Scientist: The target is a putative pterin-4-alpha-carbinolamine dehydratase from unclassified Methyloversatilis: MDAHELAQQHCTPQKGAHKRLTGDTLTTHLRSVPGWIEMDNHISKDFQFADYAQVVEFVNQVAALAAAEDHHPDIMFGFNRVRVVFTTHSVRGVSINDLICAARIEAMRNL

The starting antibody Fv, numbered sequentially along each chain, is: VH: QVQLVQSGAEVKKPGASVKVSCKAFGYTSTNSLMHWVRQAPGQGLEWVGWINLNSGNTNYAQKFQGRVTMTRDTSISTAYMELSRLRSDDTAVYYCARLQIGPELELIWGQGTMVTVSS VL: DIQMTQSPSSVSASVGDRVTIACRASESIYTDLNWYQQRPGKAPQLLIYAASTLLSGVPSRFSGSGSGTDFTLTINSLQPEDFATYYCQQAFSYTRTFGGGTKLEIK

Predicted structure:
Amino acid sequence: MDAHELAQQHCTPQKGAHKRLTGDTLTTHLRSVPGWIEMDNHISKDFQFADYAQVVEFVNQVAALAAAEDHHPDIMFGFNRVRVVFTTHSVRGVSINDLICAARIEAMRNL
Amino acid sequence: QVQLVQSGAEVKKPGASVKVSCKAFGYTSTNSLMHWVRQAPGQGLEWVGWINLNSGNTNYAQKFQGRVTMTRDTSISTAYMELSRLRSDDTAVYYCARLQIGPELELIWGQGTMVTVSS
Amino acid sequence: DIQMTQSPSSVSASVGDRVTIACRASESIYTDLNWYQQRPGKAPQLLIYAASTLLSGVPSRFSGSGSGTDFTLTINSLQPEDFATYYCQQAFSYTRTFGGGTKLEIK
Repeated sequence: MDAHELAQQHCTPQKGAHKRLTGDTLTTHLRSVPGWIEMDNHISKDFQFADYAQVVEFVNQVAALAAAEDHHPDIMFGFNRVRVVFTTHSVRGVSINDLICAARIEAMRNL
Repeated sequence: QVQLVQSGAEVKKPGASVKVSCKAFGYTSTNSLMHWVRQAPGQGLEWVGWINLNSGNTNYAQKFQGRVTMTRDTSISTAYMELSRLRSDDTAVYYCARLQIGPELELIWGQGTMVTVSS
Repeated sequence: DIQMTQSPSSVSASVGDRVTIACRASESIYTDLNWYQQRPGKAPQLLIYAASTLLSGVPSRFSGSGSGTDFTLTINSLQPEDFATYYCQQAFSYTRTFGGGTKLEIK
């Protein structure tokens, strides 16, 4: 499933270890969302901005997406950068919801 | 289906202002940017700016800073771009464009509004 | 604002040819690069976003690649409907900028 197909989907409840993405499946999805990396059962990406006003605009857009999908990242931001971190606690790792939200952010940011 | 419908062509004199409207139909997206892009006859695309339709926040290309104002009226699903102190090189087709997410992810364009600035 | 330089400004090609269009950013834009197609008298249409992600309905003969400052759009086996002007556009900055365009003409 490519980034465009992921971005068209909505987050759904993910439960059970079989919903956790690992190995080649996870690697394939991560290739579809450039710059997102997996570490310690989380996916994250760092974003750069020209100034703090753009940082705040982006953070608010990500927060609105998270509220709409009922799937929430940790967001860390400073003067000119934002780090967005997703995980799915109910699967103790990365689920398709994390990738859907990553793909949505890439579409939203680029368009 | 989703579409953007823009106001009609305008002819203006140098020094005047123009306000182009862009009305959205059938949209279900939230927190969407409305972009404005122009194209002078025979020339390339030039990004003018965006407005966040939810917050009202704007971002403009440096070249238009101080001459362009983007607004929206959420009650009628309409965005506006106003360009002041017009000069002949502002003659262009002005497009609005907006992302629509799900069931299809698409970038939807208005039909364009020709603005002609001449004496 | 980030400057986007497209080359060539025009190219003549025949149906069936492979065409490559280049786009260079004045500073790193990572993969935040979009490609648009514009046919005469029409609004532009998005083909590719995030350097390499094709929209639905875009034929697989189109591909995008690159990261950082150097990007390419490739059309494999050119078709008659592909004769148009192509634009790159960076989306790394919220202050977007377009490249100057590449006009693809039939020969």

Colleague: All structures and outcomes here come from computation, not from experiment.

Scientist: How does light Phe92Asn look for binding?

Colleague: Poor; predicted binding deteriorates. In CDR-L3, Phe92 rests against target Gln48 and makes a backbone hydrogen bond to target Arg109. The variant has no reliable pose, so the cause is uncertain. The start remains the parent.

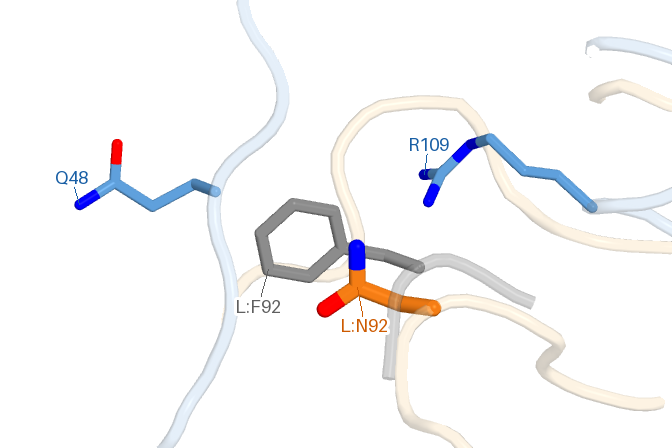
Light Phe92Asn, with the old side chain gray, the new one orange, and target Gln48 and Arg109 blue. Each close-up shows one of several predicted models, with close polar atoms joined by dashes; the discussion ignores those that don't recur across predictions.

Scientist: Does light Ala91Ser + Tyr94Phe make the association less stable?

Colleague: No, it is predicted to become more stable, and this becomes the parent. Ser91 keeps alanine's contact with target Asn110 and adds a hydrogen bond to it. Phe94 gives up tyrosine's bond to target Gln61 but still lies against target Phe49, Gln54, Glu57 and Phe58. Light Phe92 also loses its contact with target Gln48. This step alone cannot divide the credit.

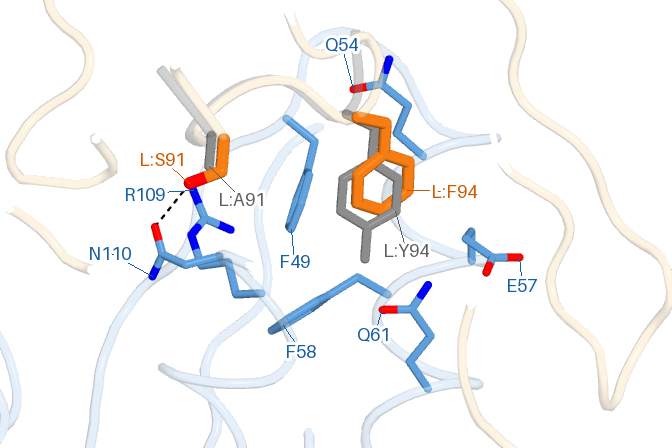
Light Ala91Ser + Tyr94Phe, with target Phe49, Gln54, Glu57, Phe58, Gln61 and Asn110.

Scientist: On this parent, does light Phe92Asn make a weaker binder?

Colleague: No, a much stronger one in the model, and the edit is kept. Phe92 now only grazes target Arg109, and Asn92 makes no lasting contact, so contacts don't explain the gain. Shedding an idle aromatic ring may help, whereas earlier the residue had target Gln48 to lean on.

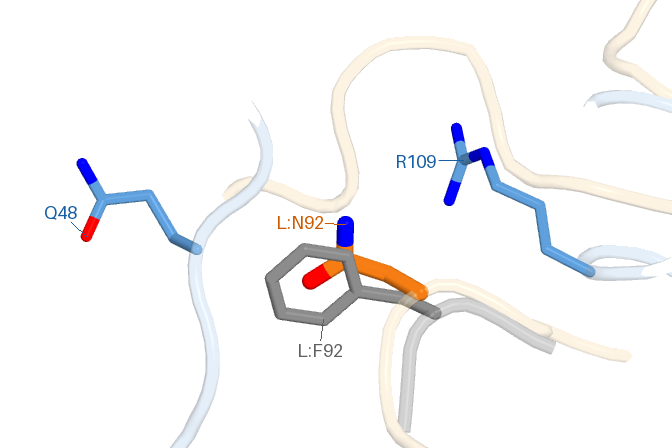
Light Phe92Asn, with target Gln48 and Arg109.

Scientist: How does heavy Asn57Ile + light Asp32Pro look?

Colleague: Very poor; computed binding falls sharply. In the parent, heavy Asn57 hydrogen-bonds to target Glu57, and light Asp32 forms a salt bridge with target Arg109, despite sitting near target Glu106. The variant cannot be placed with confidence. Neither new side chain can make those polar bonds, so either edit could be responsible.

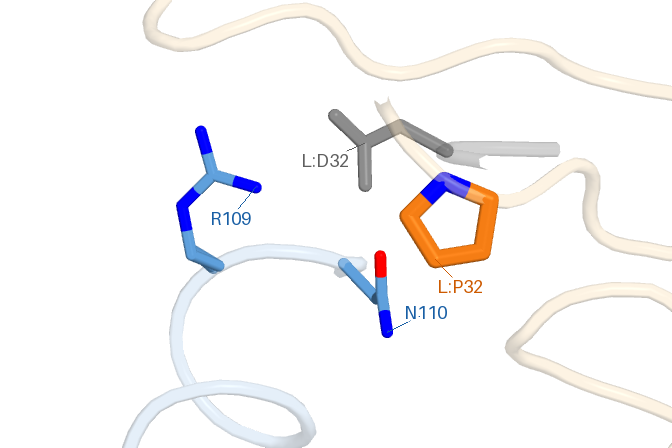
Light Asp32Pro, with target Arg109 and Asn110.

Scientist: Does light Phe94Arg destabilize the association?

Colleague: Yes, it is predicted to be far less stable. The edit removes the ring that meets target Phe49, Gln54, Glu57 and Phe58, and no dependable pose emerges. A flexible, charged side chain probably suits this partly aromatic patch badly.

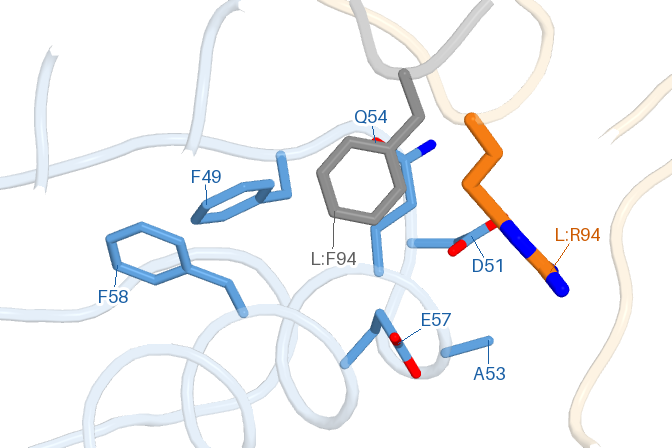
Light Phe94Arg, with target Phe49, Gln54, Glu57 and Phe58.

Scientist: Does heavy Glu104His weaken the binder?

Colleague: Yes, it is expected to be weaker. Both residues at this CDR-H3 position merely brush target Gln8. Heavy Asn31 even gains contact with target Ala64, and heavy Leu105 a backbone hydrogen bond to target Gln8, so the contacts leave the decline unexplained.

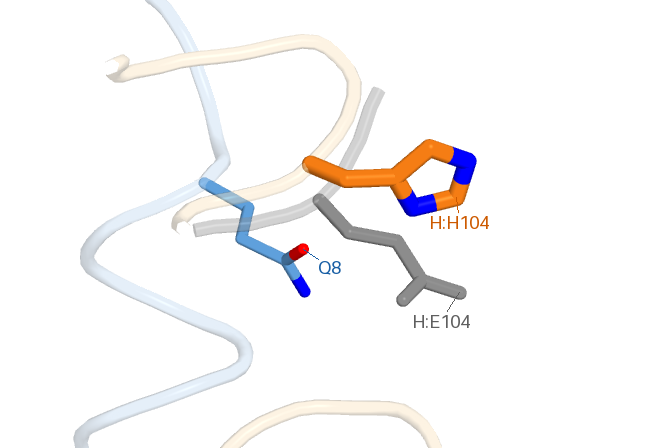
Heavy Glu104His, with target Gln8.

Scientist: What is the outlook for light Phe94Tyr?

Colleague: Very poor; modelled binding deteriorates greatly. Tyrosine hydrogen-bonds to target Gln61 and the backbone of target Phe58, but loses phenylalanine's packing against Phe58. Only a hydroxyl differs, which suggests that accommodating a polar group here costs more than its bonds repay. Phe94 stays.

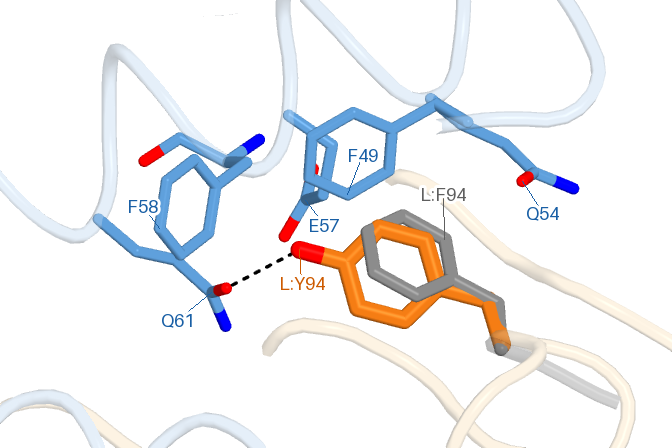
Light Phe94Tyr, with target Phe49, Gln54, Glu57, Phe58 and Gln61.

Scientist: Does heavy Asn31Thr make the complex less stable?

Colleague: No, predicted stability is about the same. Asn31 in CDR-H1 hardly reaches target Met108, and threonine has no consistent partner, so there seems little to lose. Heavy Leu105 gains a backbone bond to target Gln8, but the parent is unchanged.

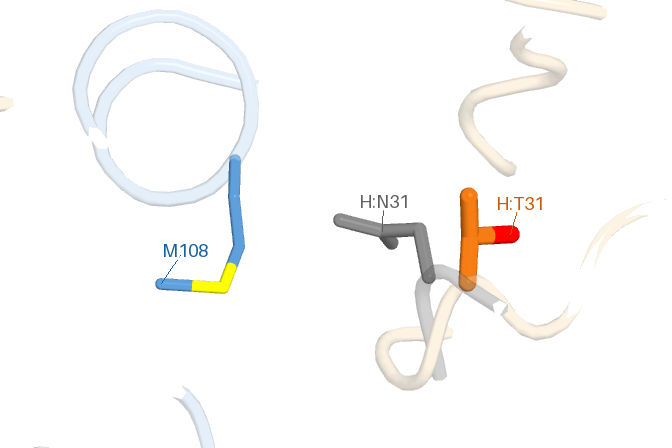
Heavy Asn31Thr, with target Met108.

Scientist: Is the binder weaker with light Tyr49Gly + Ser56Met?

Colleague: Yes, far weaker by prediction. The framework residue Tyr49 sits against target Ala107 and Leu111, while Ser56 in CDR-L2 bonds to target His4 through both backbone and side chain. The new pose is uncertain, but the edits remove a ring and a bonding hydroxyl, and either loss could matter.

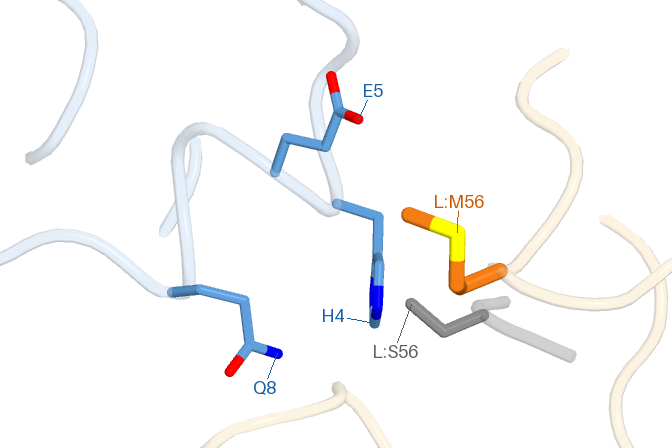
Light Ser56Met, with target His4, Glu5 and Gln8.

Scientist: How does light Tyr49His look?

Colleague: Very poor; predicted binding drops steeply, again without a trustworthy pose. Histidine is smaller and more polar than tyrosine, and probably cannot cover the nonpolar target residues Ala107 and Leu111 as well.

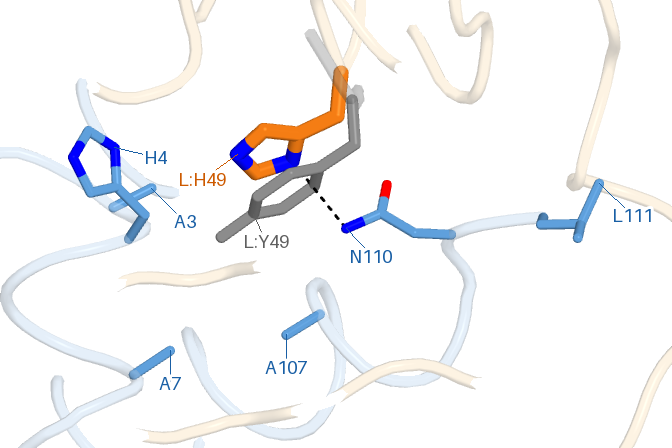
Light Tyr49His, with target Ala107, Asn110 and Leu111.

Scientist: Does light Ser56Tyr make the association less stable?

Colleague: Yes, computed stability declines. Tyrosine keeps the backbone bond and packing with target His4 but loses serine's side-chain bond. Heavy Leu105 and light Leu55 also lose contact with that histidine, so the bulky ring may disturb the fit around it.

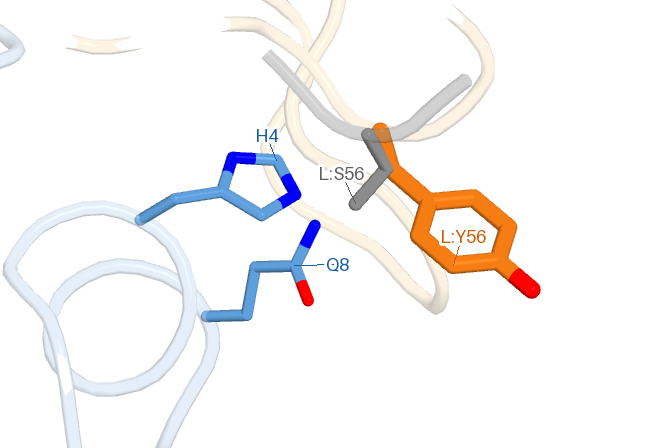
Light Ser56Tyr, with target His4 and Gln8.

Scientist: Does heavy Gly102Asp make this a weaker binder?

Colleague: No, a stronger one by prediction, and it becomes the parent. Glycine in CDR-H3 only skims target Gln8. Aspartate reaches His10 in a target loop, resting against it and forming a hydrogen bond, while heavy Leu105 gains contact with target Ala7. The added polar anchor plausibly explains the gain.

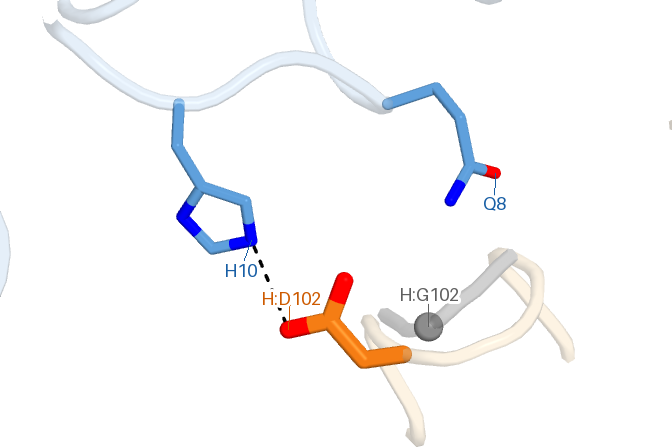
Heavy Gly102Asp, with target Gln8 and His10.

Scientist: How does light Tyr30Thr look for binding?

Colleague: Unremarkable, with predicted binding essentially unchanged. Neither residue at this CDR-L1 position holds on to the target. Packing is lost between heavy Asp102 and target His10, and between heavy Leu105 and target Ala7, at no evident cost. The parent stays.

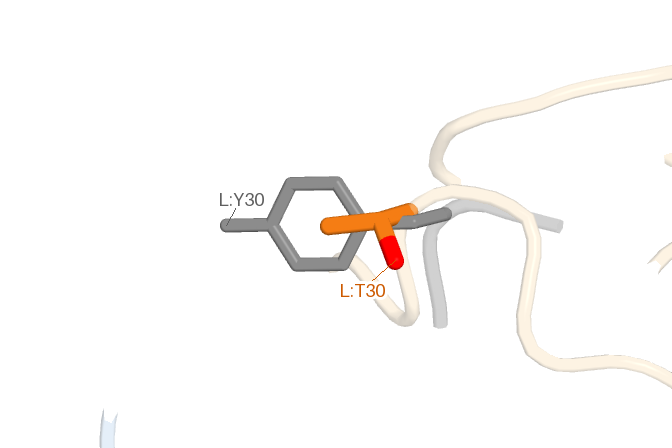
Light Tyr30Thr, with no target residue close enough to draw.

Scientist: Does heavy Asn52Lys + light Ser56Thr destabilize the complex?

Colleague: Yes, severely in the model. In CDR-H2, Lys52 turns asparagine's hydrogen bond with target Glu57 into a salt bridge. Thr56 keeps serine's bonds to target His4, and both it and light Leu55 gain packing there. However, heavy His35, Trp50 and Leu105 lose packing against target Leu111, Glu57 and Ala7, respectively. Those losses may outweigh the salt bridge, though neither edit can be singled out.

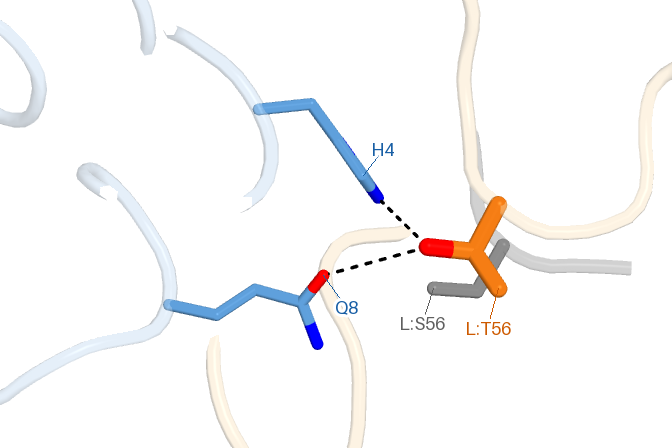
Light Ser56Thr, with target His4 and Gln8.

Scientist: Does heavy Glu104Val + heavy Leu105Ile + light Phe94Arg weaken the binder?

Colleague: Yes, it is predicted to be much weaker. Val104, like glutamate, scarcely meets target Gln8. Ile105 keeps the contact with target His4 and the backbone bond to Gln8, while shifting its packing from Ala7 to Gln8. Arg94 retains only target Gln54 from phenylalanine's patch. Heavy Asp102 gains a salt bridge to target Arg104, but heavy Ile101 loses packing there, as does light Asp32 at target Asn110. Arg94 is the likeliest cause, given its earlier result alone.

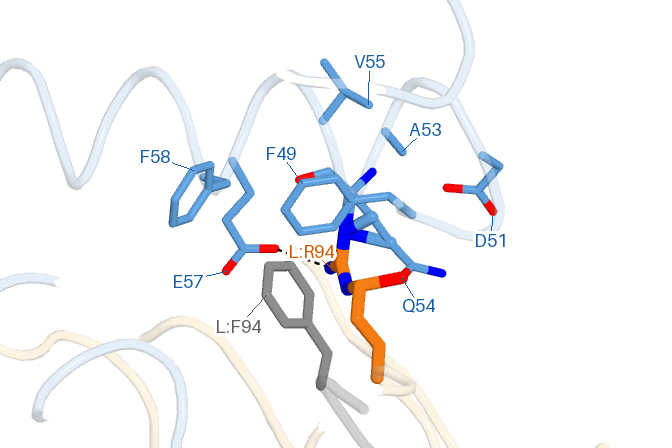
Light Phe94Arg, with target Phe49, Gln54, Glu57 and Phe58.

Scientist: How does heavy Leu53Pro + heavy Ile101Leu + light Tyr30Thr look?

Colleague: Promising: predicted binding improves, and all three edits are kept. Heavy 53 and light 30 have no persistent target contact before or after. Ile101 leans on target Arg104 and makes a backbone bond to target Gln8, whereas Leu101 only grazes target Arg104 and Ala107. Heavy Asp102 gains a salt bridge to that arginine, although heavy His35, Asp102 and Leu105 lose packing against target Leu111, His10 and Ala7, respectively. The bridge may drive the gain, but no single edit can be credited.

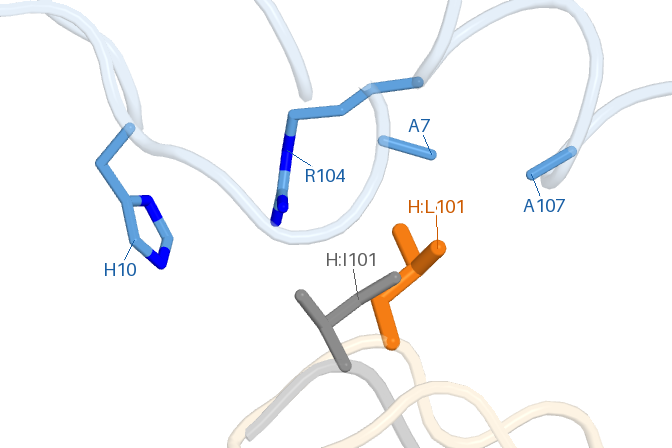
Heavy Ile101Leu, with target Ala7, His10, Arg104 and Ala107.

Scientist: Does heavy Pro103Leu make the association less stable?

Colleague: No, computed stability is about the same, and the parent stays. Both residues have only a glancing contact with target Gln8. Heavy Asp102 loses its salt bridge and trades its side-chain bond to target His10 for a backbone one, while heavy Leu101 gains packing and a backbone bond with target Arg104. These changes may cancel out.

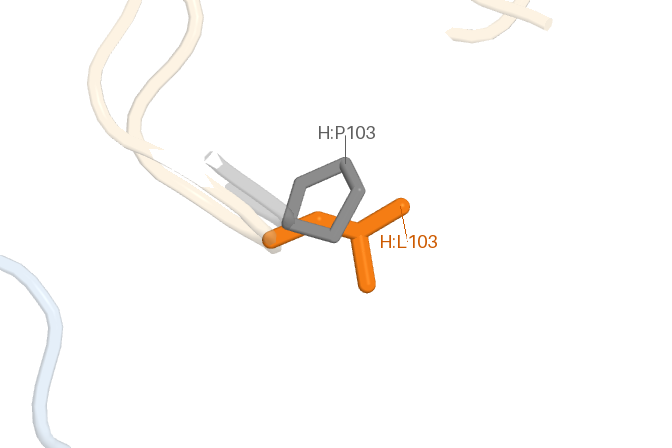
Heavy Pro103Leu, with no target residue close enough to draw.

Scientist: Which design ranks best overall?

Colleague: The one carrying heavy Leu53Pro + Ile101Leu + Gly102Asp and light Tyr30Thr + Ala91Ser + Phe92Asn + Tyr94Phe. It is predicted to bind far better than the start, with a confidently modelled interface. Its sequence is: VH: QVQLVQSGAEVKKPGASVKVSCKAFGYTSTNSLMHWVRQAPGQGLEWVGWINPNSGNTNYAQKFQGRVTMTRDTSISTAYMELSRLRSDDTAVYYCARLQLDPELELIWGQGTMVTVSS VL: DIQMTQSPSSVSASVGDRVTIACRASESITTDLNWYQQRPGKAPQLLIYAASTLLSGVPSRFSGSGSGTDFTLTINSLQPEDFATYYCQQSNSFTRTFGGGTKLEIK

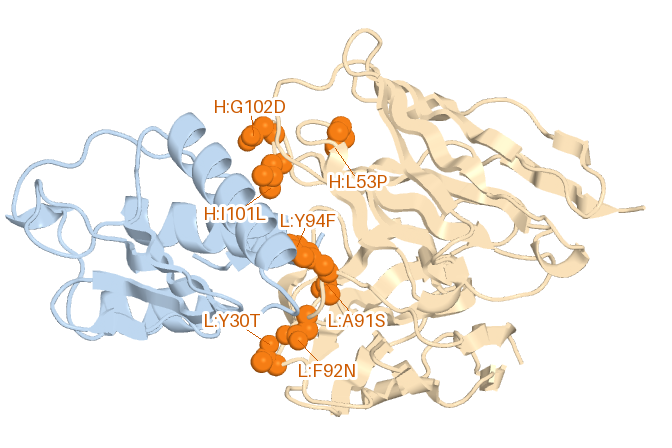
The final complex, with the target pale blue, the binder pale orange, and side chains that differ from the start as orange spheres.

Scientist: What does this target want from a binder?

Colleague: The predictions favor phenylalanine at light 94 against target Phe49 and Phe58, and tyrosine at light 49 over target Ala107 and Leu111. They also favor small polar partners: serine at light 56 for target His4, and aspartate at heavy 102 for target His10 and Arg104. Asparagine is preferred at light 92, but only with Ser91 and Phe94 in place among the variants tried.

The best model also pairs light Ser91 with target Asn110, light Asp32 with target Arg109, and heavy Asn52 and Asn57 with target Glu57, though no step isolates these. Heavy 31, heavy 103 and light 30 tolerate the edits tried.

The predictions argue against arginine or tyrosine at light 94, histidine at light 49 or heavy 104, and tyrosine at light 56. They also caution against trusting a new hydrogen bond or salt bridge when it comes at the expense of aromatic packing.